The target is an antibiotic biosynthesis monooxygenase from Oceanidesulfovibrio. Its binding site is a patch where helices lie beside strands, mixing small and hydrophobic side chains with charged ones.

The target sequence, which may be one domain of the protein, is: MVMSDDAVIVLAMLTFKNGLPREVRDFLPELVAKTRAEAGCIRYVPHLPSENDSKLYFHEEWENATALEKHAASEHLKKFRELAAPHLVDGKSDVTLWRAIA

The starting design, a helical minibinder of 67 residues, is: SPEETKAERIARLREELIELIKEIKNTNSKGNVRAILAKLEDEEDDDVVEEVLEILILIAEWVIEHQ

Co-folded model of the target and the binder:
């Protein structure tokens, strides 16, 4: 795996009104498998909090911005957004982009 | 903002992204972001539209900052 100055780290937090919905949970294996198969996907890991299922936290790493652009347009992410959006607090997710410092 | 409707926010985000695209120098990224923005016109789910616009703005800002 090539570590490059172009790598884009994504930290994405989704907060659900009533815990992780069954339909979102059931789709996660497909989302993860298809995303990890994308060219330029270095890391893609969803997490739950240790004590509840109120939030879903994605830790992602992409080789460059082009890889992330293509992911943003993918059918599997679109499907995930459609499943998740009705259940999100304020209909929103918290997504930020980072670069490695060490 | 509390005063802004979803439709107004989407319009504002779209205008913001259009301006950012002008600043992208990398032709591949500019084309990709522009193509995704254009396809988004066909999306009927406003929550999806809003989220994709927010993500594209973040990506565009990243590209501009690193060029």
């Amino acid at each position: 795996m090539v570590m490059s100055d172009d790598a884009v780290i994504v930290l994405a937090m989704l907060t659900f009104k009533n815990g992780l919905p069954r339909e979102v949970r059931d789709f996660l294996p497909e989302l993860v498998a298809k995303t990890r198969a994308e060219a330029g996907c270095i890391r893609y890991v969803p997490h739950l909090p240790s004590e509840n299922d109120s939030k879903l936290y994605f830790h992602e790493e992409w080789e460059n911005a082009t890889a992330l652009e293509k992911h943003a347009a993918s059918e599997h992410l679109k499907k995930f957004r459609e499943l998740a959006a009705p259940h999100l607090v304020d209909g929103k997710s918290d997504v930020t982009l980072w670069r490695a410092i060490a | 903002s509390p005063e802004e409707t979803k439709a107004e926010r989407i319009a504002r985000l779209r205008e913001e992204l259009i301006e950012l695209i002008k600043e992208i120098k990398n032709t591949n990224s500019k084309g990709n972001v522009r193509a995704i923005l254009a396809k988004l016109e066909d999306e009927e789910d406003d929550d999806v539209v809003e989220e994709v616009l927010e993500i594209l703005i973040l990506i565009a800002e990243w590209v501009i900052e690193h060029q």

The structures and binding effects described here are all computed, and none has been measured. A script chooses the mutations, all in the binder, and each variant is compared with the parent sequence, the best design up to that point.

How does Ser29 to Ala alter the interaction with the target? The predicted interaction is greatly diminished. Ser29, in the binder's second helix, hydrogen bonds to the target's Glu69, which alanine's side chain cannot do. That bond may matter in this setting, but the variant yields no reliable bound structure to show what changes. The parent sequence stays.

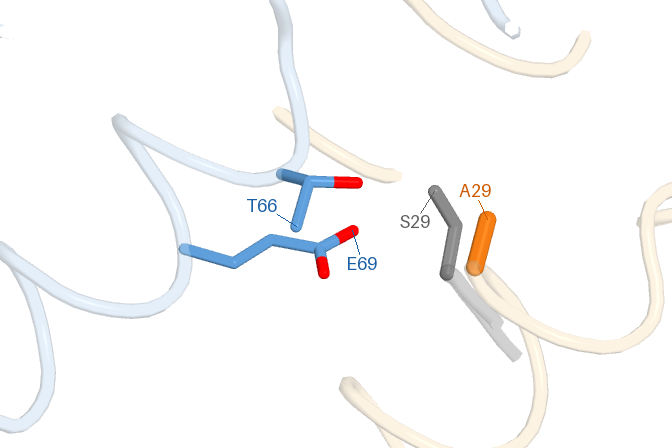
Ser29 to Ala, with the old side chain in gray, the new one in orange and the target's Thr66 and Glu69 in blue. Throughout, dashed lines are the polar contacts of just the one model drawn; a bond that most other predictions lack is treated as absent in the text.

What does Trp62 to Phe do to binding? It boosts predicted binding and is carried forward. In the binder's third helix, Trp62 rests against the target's Val8, Leu97, Trp98 and Arg99. Phenylalanine keeps the three hydrophobic partners and gives up the arginine. The smaller ring may let the helix settle closer, since the binder's Ile55 and Leu56 now reach the target's Ala72 and Glu69, respectively.

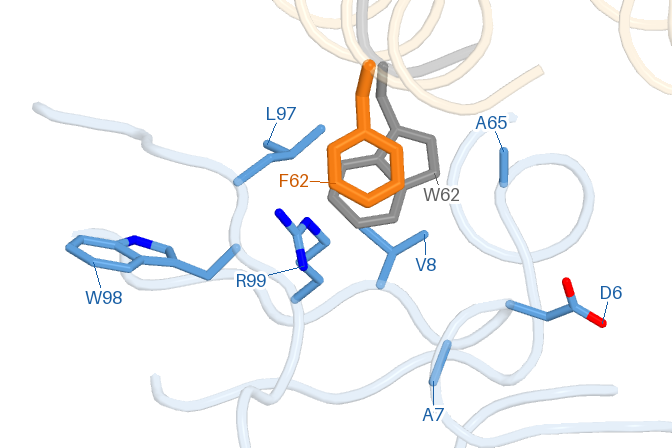
Trp62 to Phe, near the target's Val8, Leu97, Trp98 and Arg99.

Does Glu43 to Gln, together with Phe62 to Tyr, tend to improve or spoil binding? The pair is predicted to spoil it badly and is dropped. Glu43, in a binder loop, forms a salt bridge with the target's Lys78, which neutral glutamine only grazes. Tyr62 brings a hydroxyl to a hydrophobic patch and loses the target's Trp98. Either mutation could be responsible.

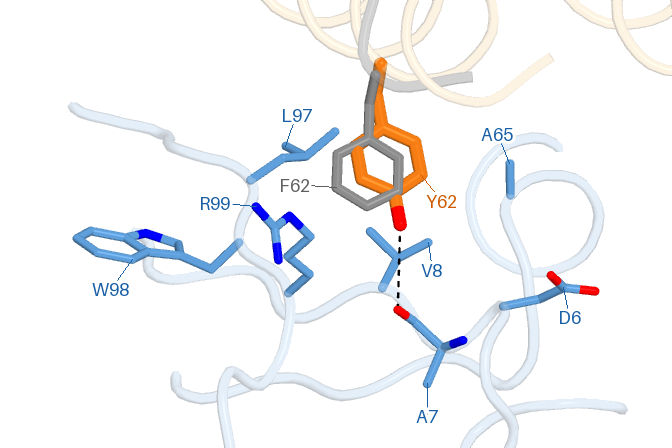
Phe62 to Tyr, near the target's Val8, Leu97 and Trp98.

How does Val48 to Trp affect the interaction? In the model it is sharply diminished, so valine stays. Both side chains, early in the third helix, lie against the target's Lys78, and the larger one finds no extra partner. Meanwhile the binder's Ser29, Asn32 and Val33 all lose the target's Glu69. In this parent sequence, the bulky ring may shift the whole binder.

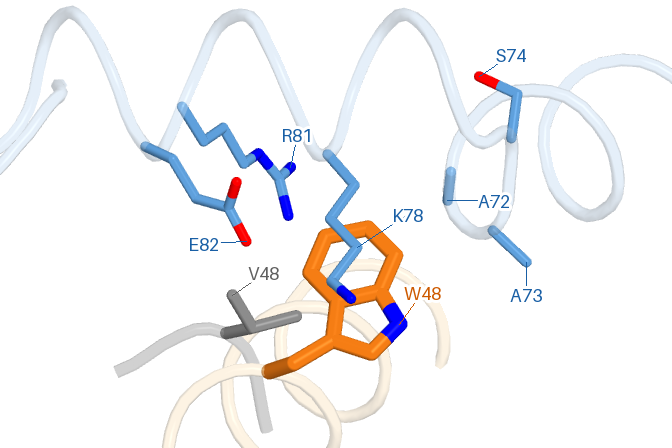
Val48 to Trp, near the target's Lys78, Arg81 and Glu82.

How do Leu56 to Ile and Leu58 to Ala change binding? They severely erode predicted binding, and neither is kept. Both sit in the third helix, where Leu56 leans on the target's Glu69 and Leu58 covers its strand residues Val95 and Leu97. Ile56 only brushes the target's Ala72, and Ala58 scarcely reaches Leu97. Lost packing is the likely cost, though the two effects cannot be separated.

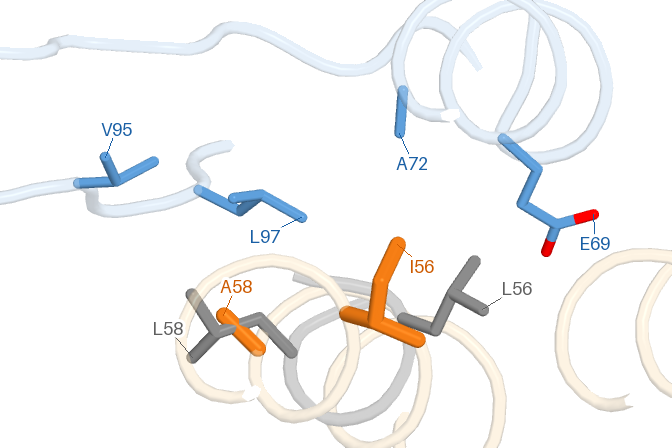
Leu56 to Ile and Leu58 to Ala, near the target's Glu69, Ala72, Val95 and Leu97.

Is Glu51 to Phe likely to improve or spoil binding? It is predicted to improve it and joins the parent sequence. Glu51, in the third helix, makes a salt bridge with the target's Arg81. Phenylalanine gives that up but still lies against the arginine and adds the target's Leu77. Covering this nonpolar surface appears to be worth more than the exposed charge pair.

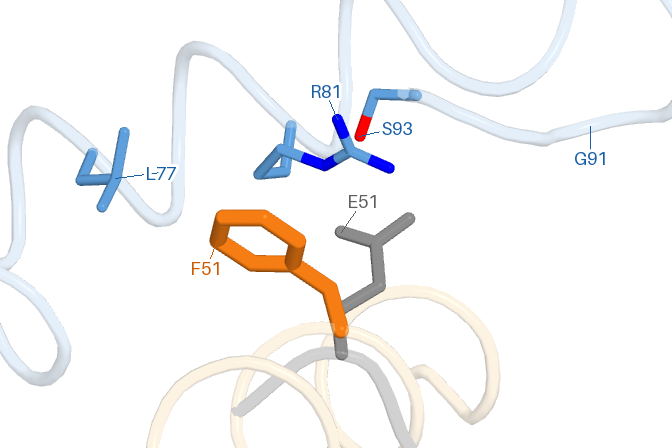
Glu51 to Phe, near the target's Leu77 and Arg81.

What happens to the interaction with Ser29 to Pro and Ile55 to Met? The modelled interaction is enhanced, and both are kept. Proline gives up serine's hydrogen bond and only skims the target's Ala65, Thr66 and Glu69. In the third helix, Ile55 touches the target's Val95, while the longer, flexible methionine spans Val95 and Ala72. That reach may help, but neither mutation is tested alone.

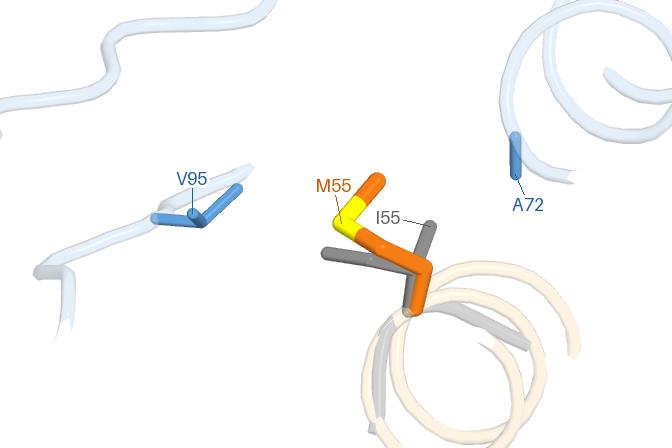
Ile55 to Met, near the target's Ala72 and Val95.

What do Glu43 to Phe and Val52 to Ile do to binding? They erode predicted binding and are discarded. Phe43 forfeits the salt bridge to the target's Lys78 and finds no lasting contact. Ile52, in the third helix, remains at the fringe, brushing the target's Ala72 as valine does, along with Ala73. The missing salt bridge is a plausible cause, though it is not isolated.

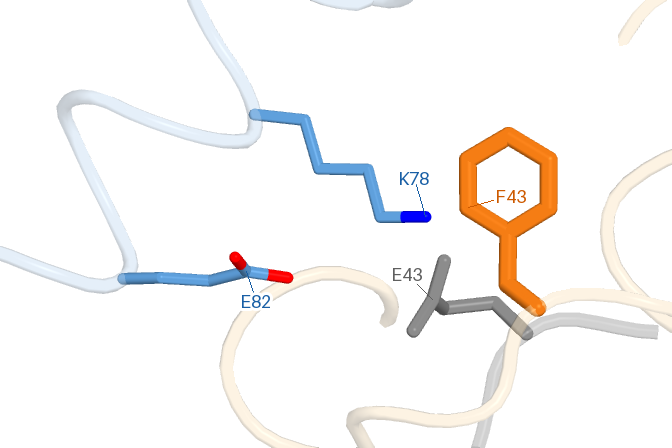
Glu43 to Phe, near the target's Lys78 and Glu82.

Do Pro29 to Leu and Phe51 to Tyr tend to help or harm binding? They are expected to harm it greatly, so the parent sequence stands. Leucine presses on the target's Ala65, which proline only skims, and the binder's nearby Asn32 loses the target's Thr66, Glu69 and Lys70. Tyr51 keeps phenylalanine's partners, the target's Leu77 and Arg81. Leucine may pry the second helix away, but the new hydroxyl could also contribute.

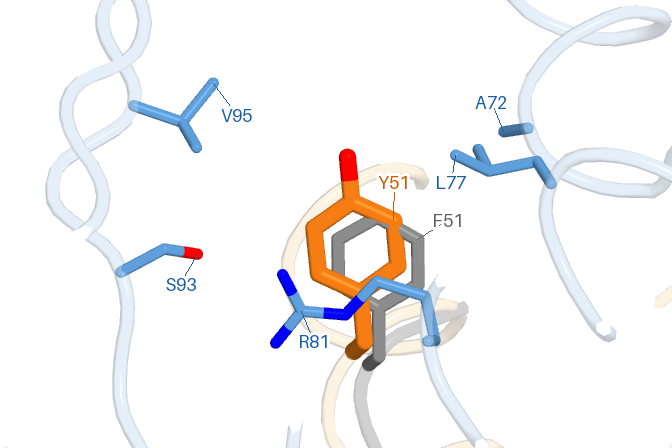
Phe51 to Tyr, near the target's Leu77 and Arg81.

How do Asn32 to Thr, Val48 to Trp and His66 to Gln alter the interaction? The predicted interaction is enhanced, and all three are carried forward. Val48 touches the target's Lys78 and Glu82, whereas Trp48 now spreads over Ala73, Leu77, Lys78 and Arg81. In the second helix, Thr32 trades a hydrogen bond to the target's Glu69 for packing against it, and keeps Thr66 and Lys70. Near the binder's end, Gln66 loses histidine's hydrogen bond to the target's Arg99.

No single mutation can take the credit. Still, the tryptophan that fared poorly earlier sits differently here, suggesting that its fit depends on the rest of the binder.

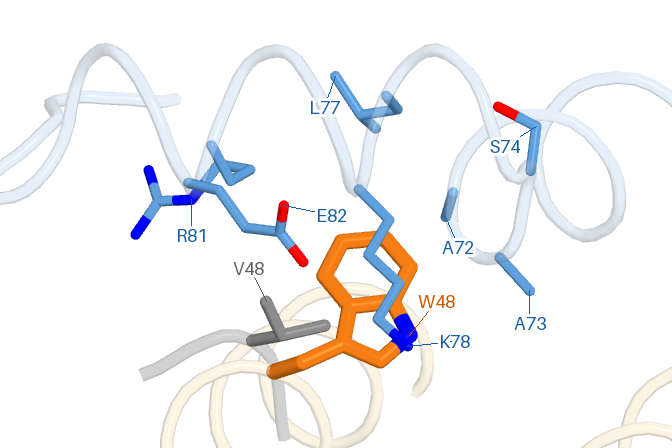
Val48 to Trp, near the target's Ala73, Leu77, Lys78 and Arg81.

How does Pro29 to Val change binding? It leaves predicted binding about as is, and proline stays. Both compact side chains make only glancing contact with the target's Ala65, Thr66 and Glu69, which may be why they are interchangeable.

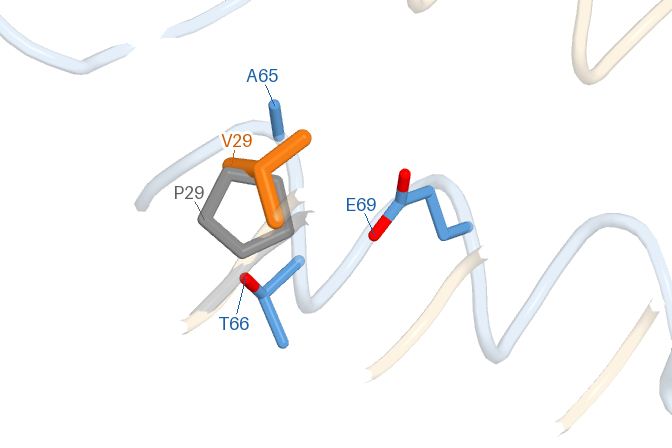
Pro29 to Val, near the target's Ala65, Thr66 and Glu69.

Does Gln66 to Arg tend to improve or spoil binding? It seems to do neither in the model and is not kept. Glutamine hardly reaches the target's Arg99. Arginine lies against it but brings two positive charges together, so packing and repulsion may cancel.

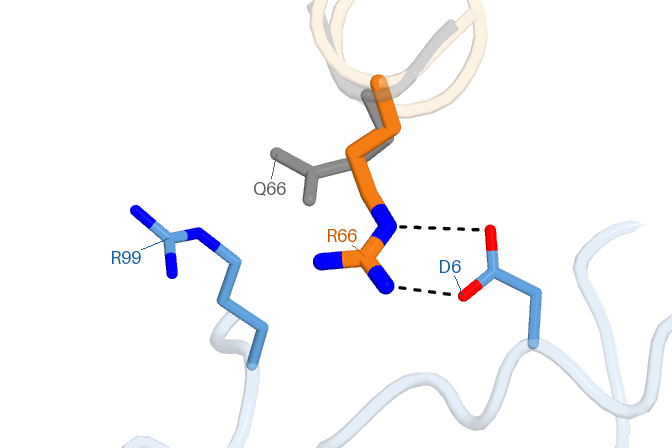
Gln66 to Arg, near the target's Asp6 and Arg99.

What effect does Asn28 to Leu have on the interaction? The computed interaction is essentially unaltered, so asparagine remains. In the second helix, leucine turns a light touch on the target's Thr66 into firmer packing, perhaps too near the edge of the site to matter.

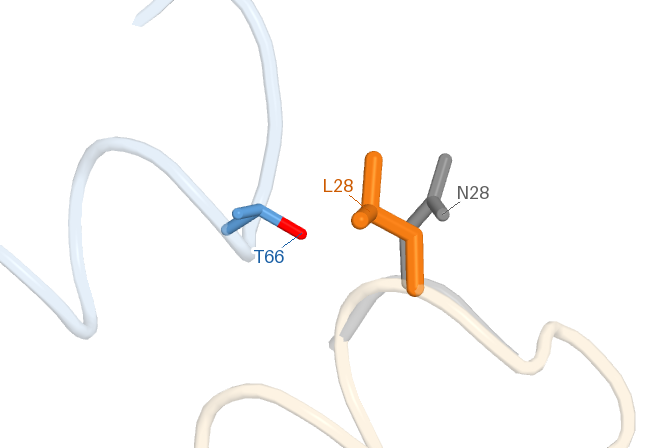
Asn28 to Leu, near the target's Thr66.

What does Val52 to Leu do to binding? Predicted binding stays much the same, and valine is retained. Valine now rests on the target's Ala73, and leucine adds Ala72. However, the binder's Met55 loses that alanine and its Val33 loses the target's Glu69, so the gain may be offset.

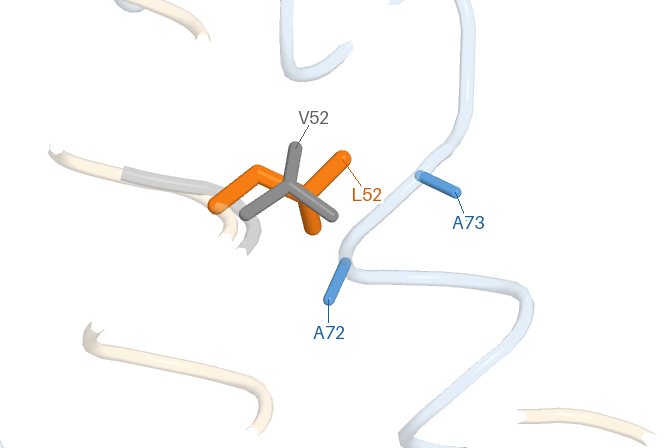
Val52 to Leu, near the target's Ala72 and Ala73.

Is Asp45 to Ser likely to improve or spoil binding? It is predicted to do neither, and the parent sequence stands. Asp45, in a binder loop, sits near the target's like-charged Glu82. Serine removes that pairing and makes no lasting contact. Any repulsion is probably weak, perhaps screened by water.

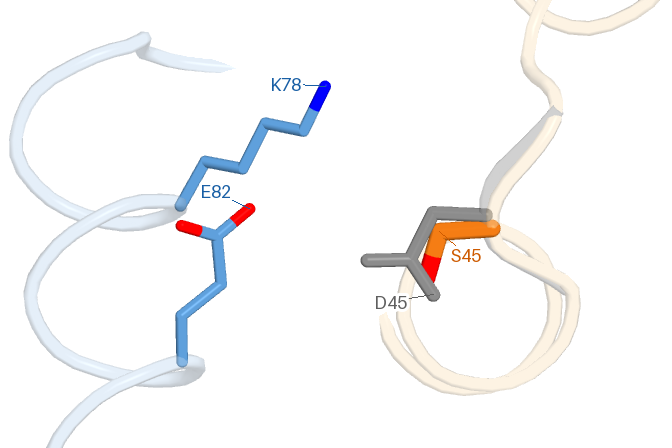
Asp45 to Ser, near the target's Lys78 and Glu82.

How do Asn28 to His and Ile36 to Val alter the interaction? They leave the predicted interaction about the same and are not adopted. Where asparagine only grazes the target's Thr66, histidine packs against Ala65 and Thr66 and hydrogen bonds to Glu69. Further along the second helix, the shorter Val36 keeps the target's Ala73 but loses Glu69. The binder's Lys39 gains a salt bridge to the target's Glu75 while other packing slips, so gains and losses may balance.

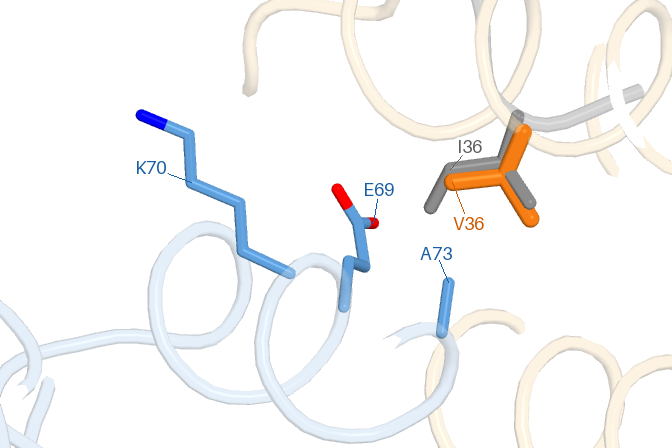
Ile36 to Val, near the target's Glu69, Lys70 and Ala73.

The best design overall carries Pro29, Thr32, Trp48, Phe51, Met55, Phe62 and Gln66. It is predicted to bind far better than the starting design, with a confidently modelled interface.

Its sequence is: SPEETKAERIARLREELIELIKEIKNTNPKGTVRAILAKLEDEEDDDWVEFVLEMLILIAEFVIEQQ

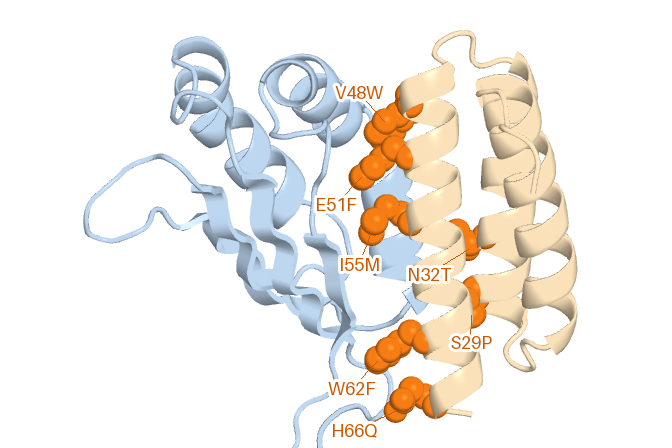
The final complex, with the target in pale blue, the binder in pale orange and side chains that differ from the start as orange spheres.

For this target, the predictions favor a largely hydrophobic face on the binder's third helix. Phe51 and, in the right setting, Trp48 cover the target's Leu77 and Arg81. Met55, Leu58 and Ile59 provide aliphatic packing across the target's Leu68, Ala72, Val95 and Leu97, and phenylalanine suits position 62, against the target's Val8, Leu97 and Trp98. The binder's Thr32, Val33, Ile36 and Leu56 pack around the target's Glu69, while an acidic residue at 43 pairs with the target's Lys78.

The predictions argue against alanine at binder position 29 and against loosening the grip on the target's Glu69. They also caution against tyrosine at 51 or 62, leucine at 29, isoleucine at 56, alanine at 58 and losing the charge at 43, though each appears only alongside another mutation. The single mutations at 28, 45, 52 and 66 offer little predicted gain.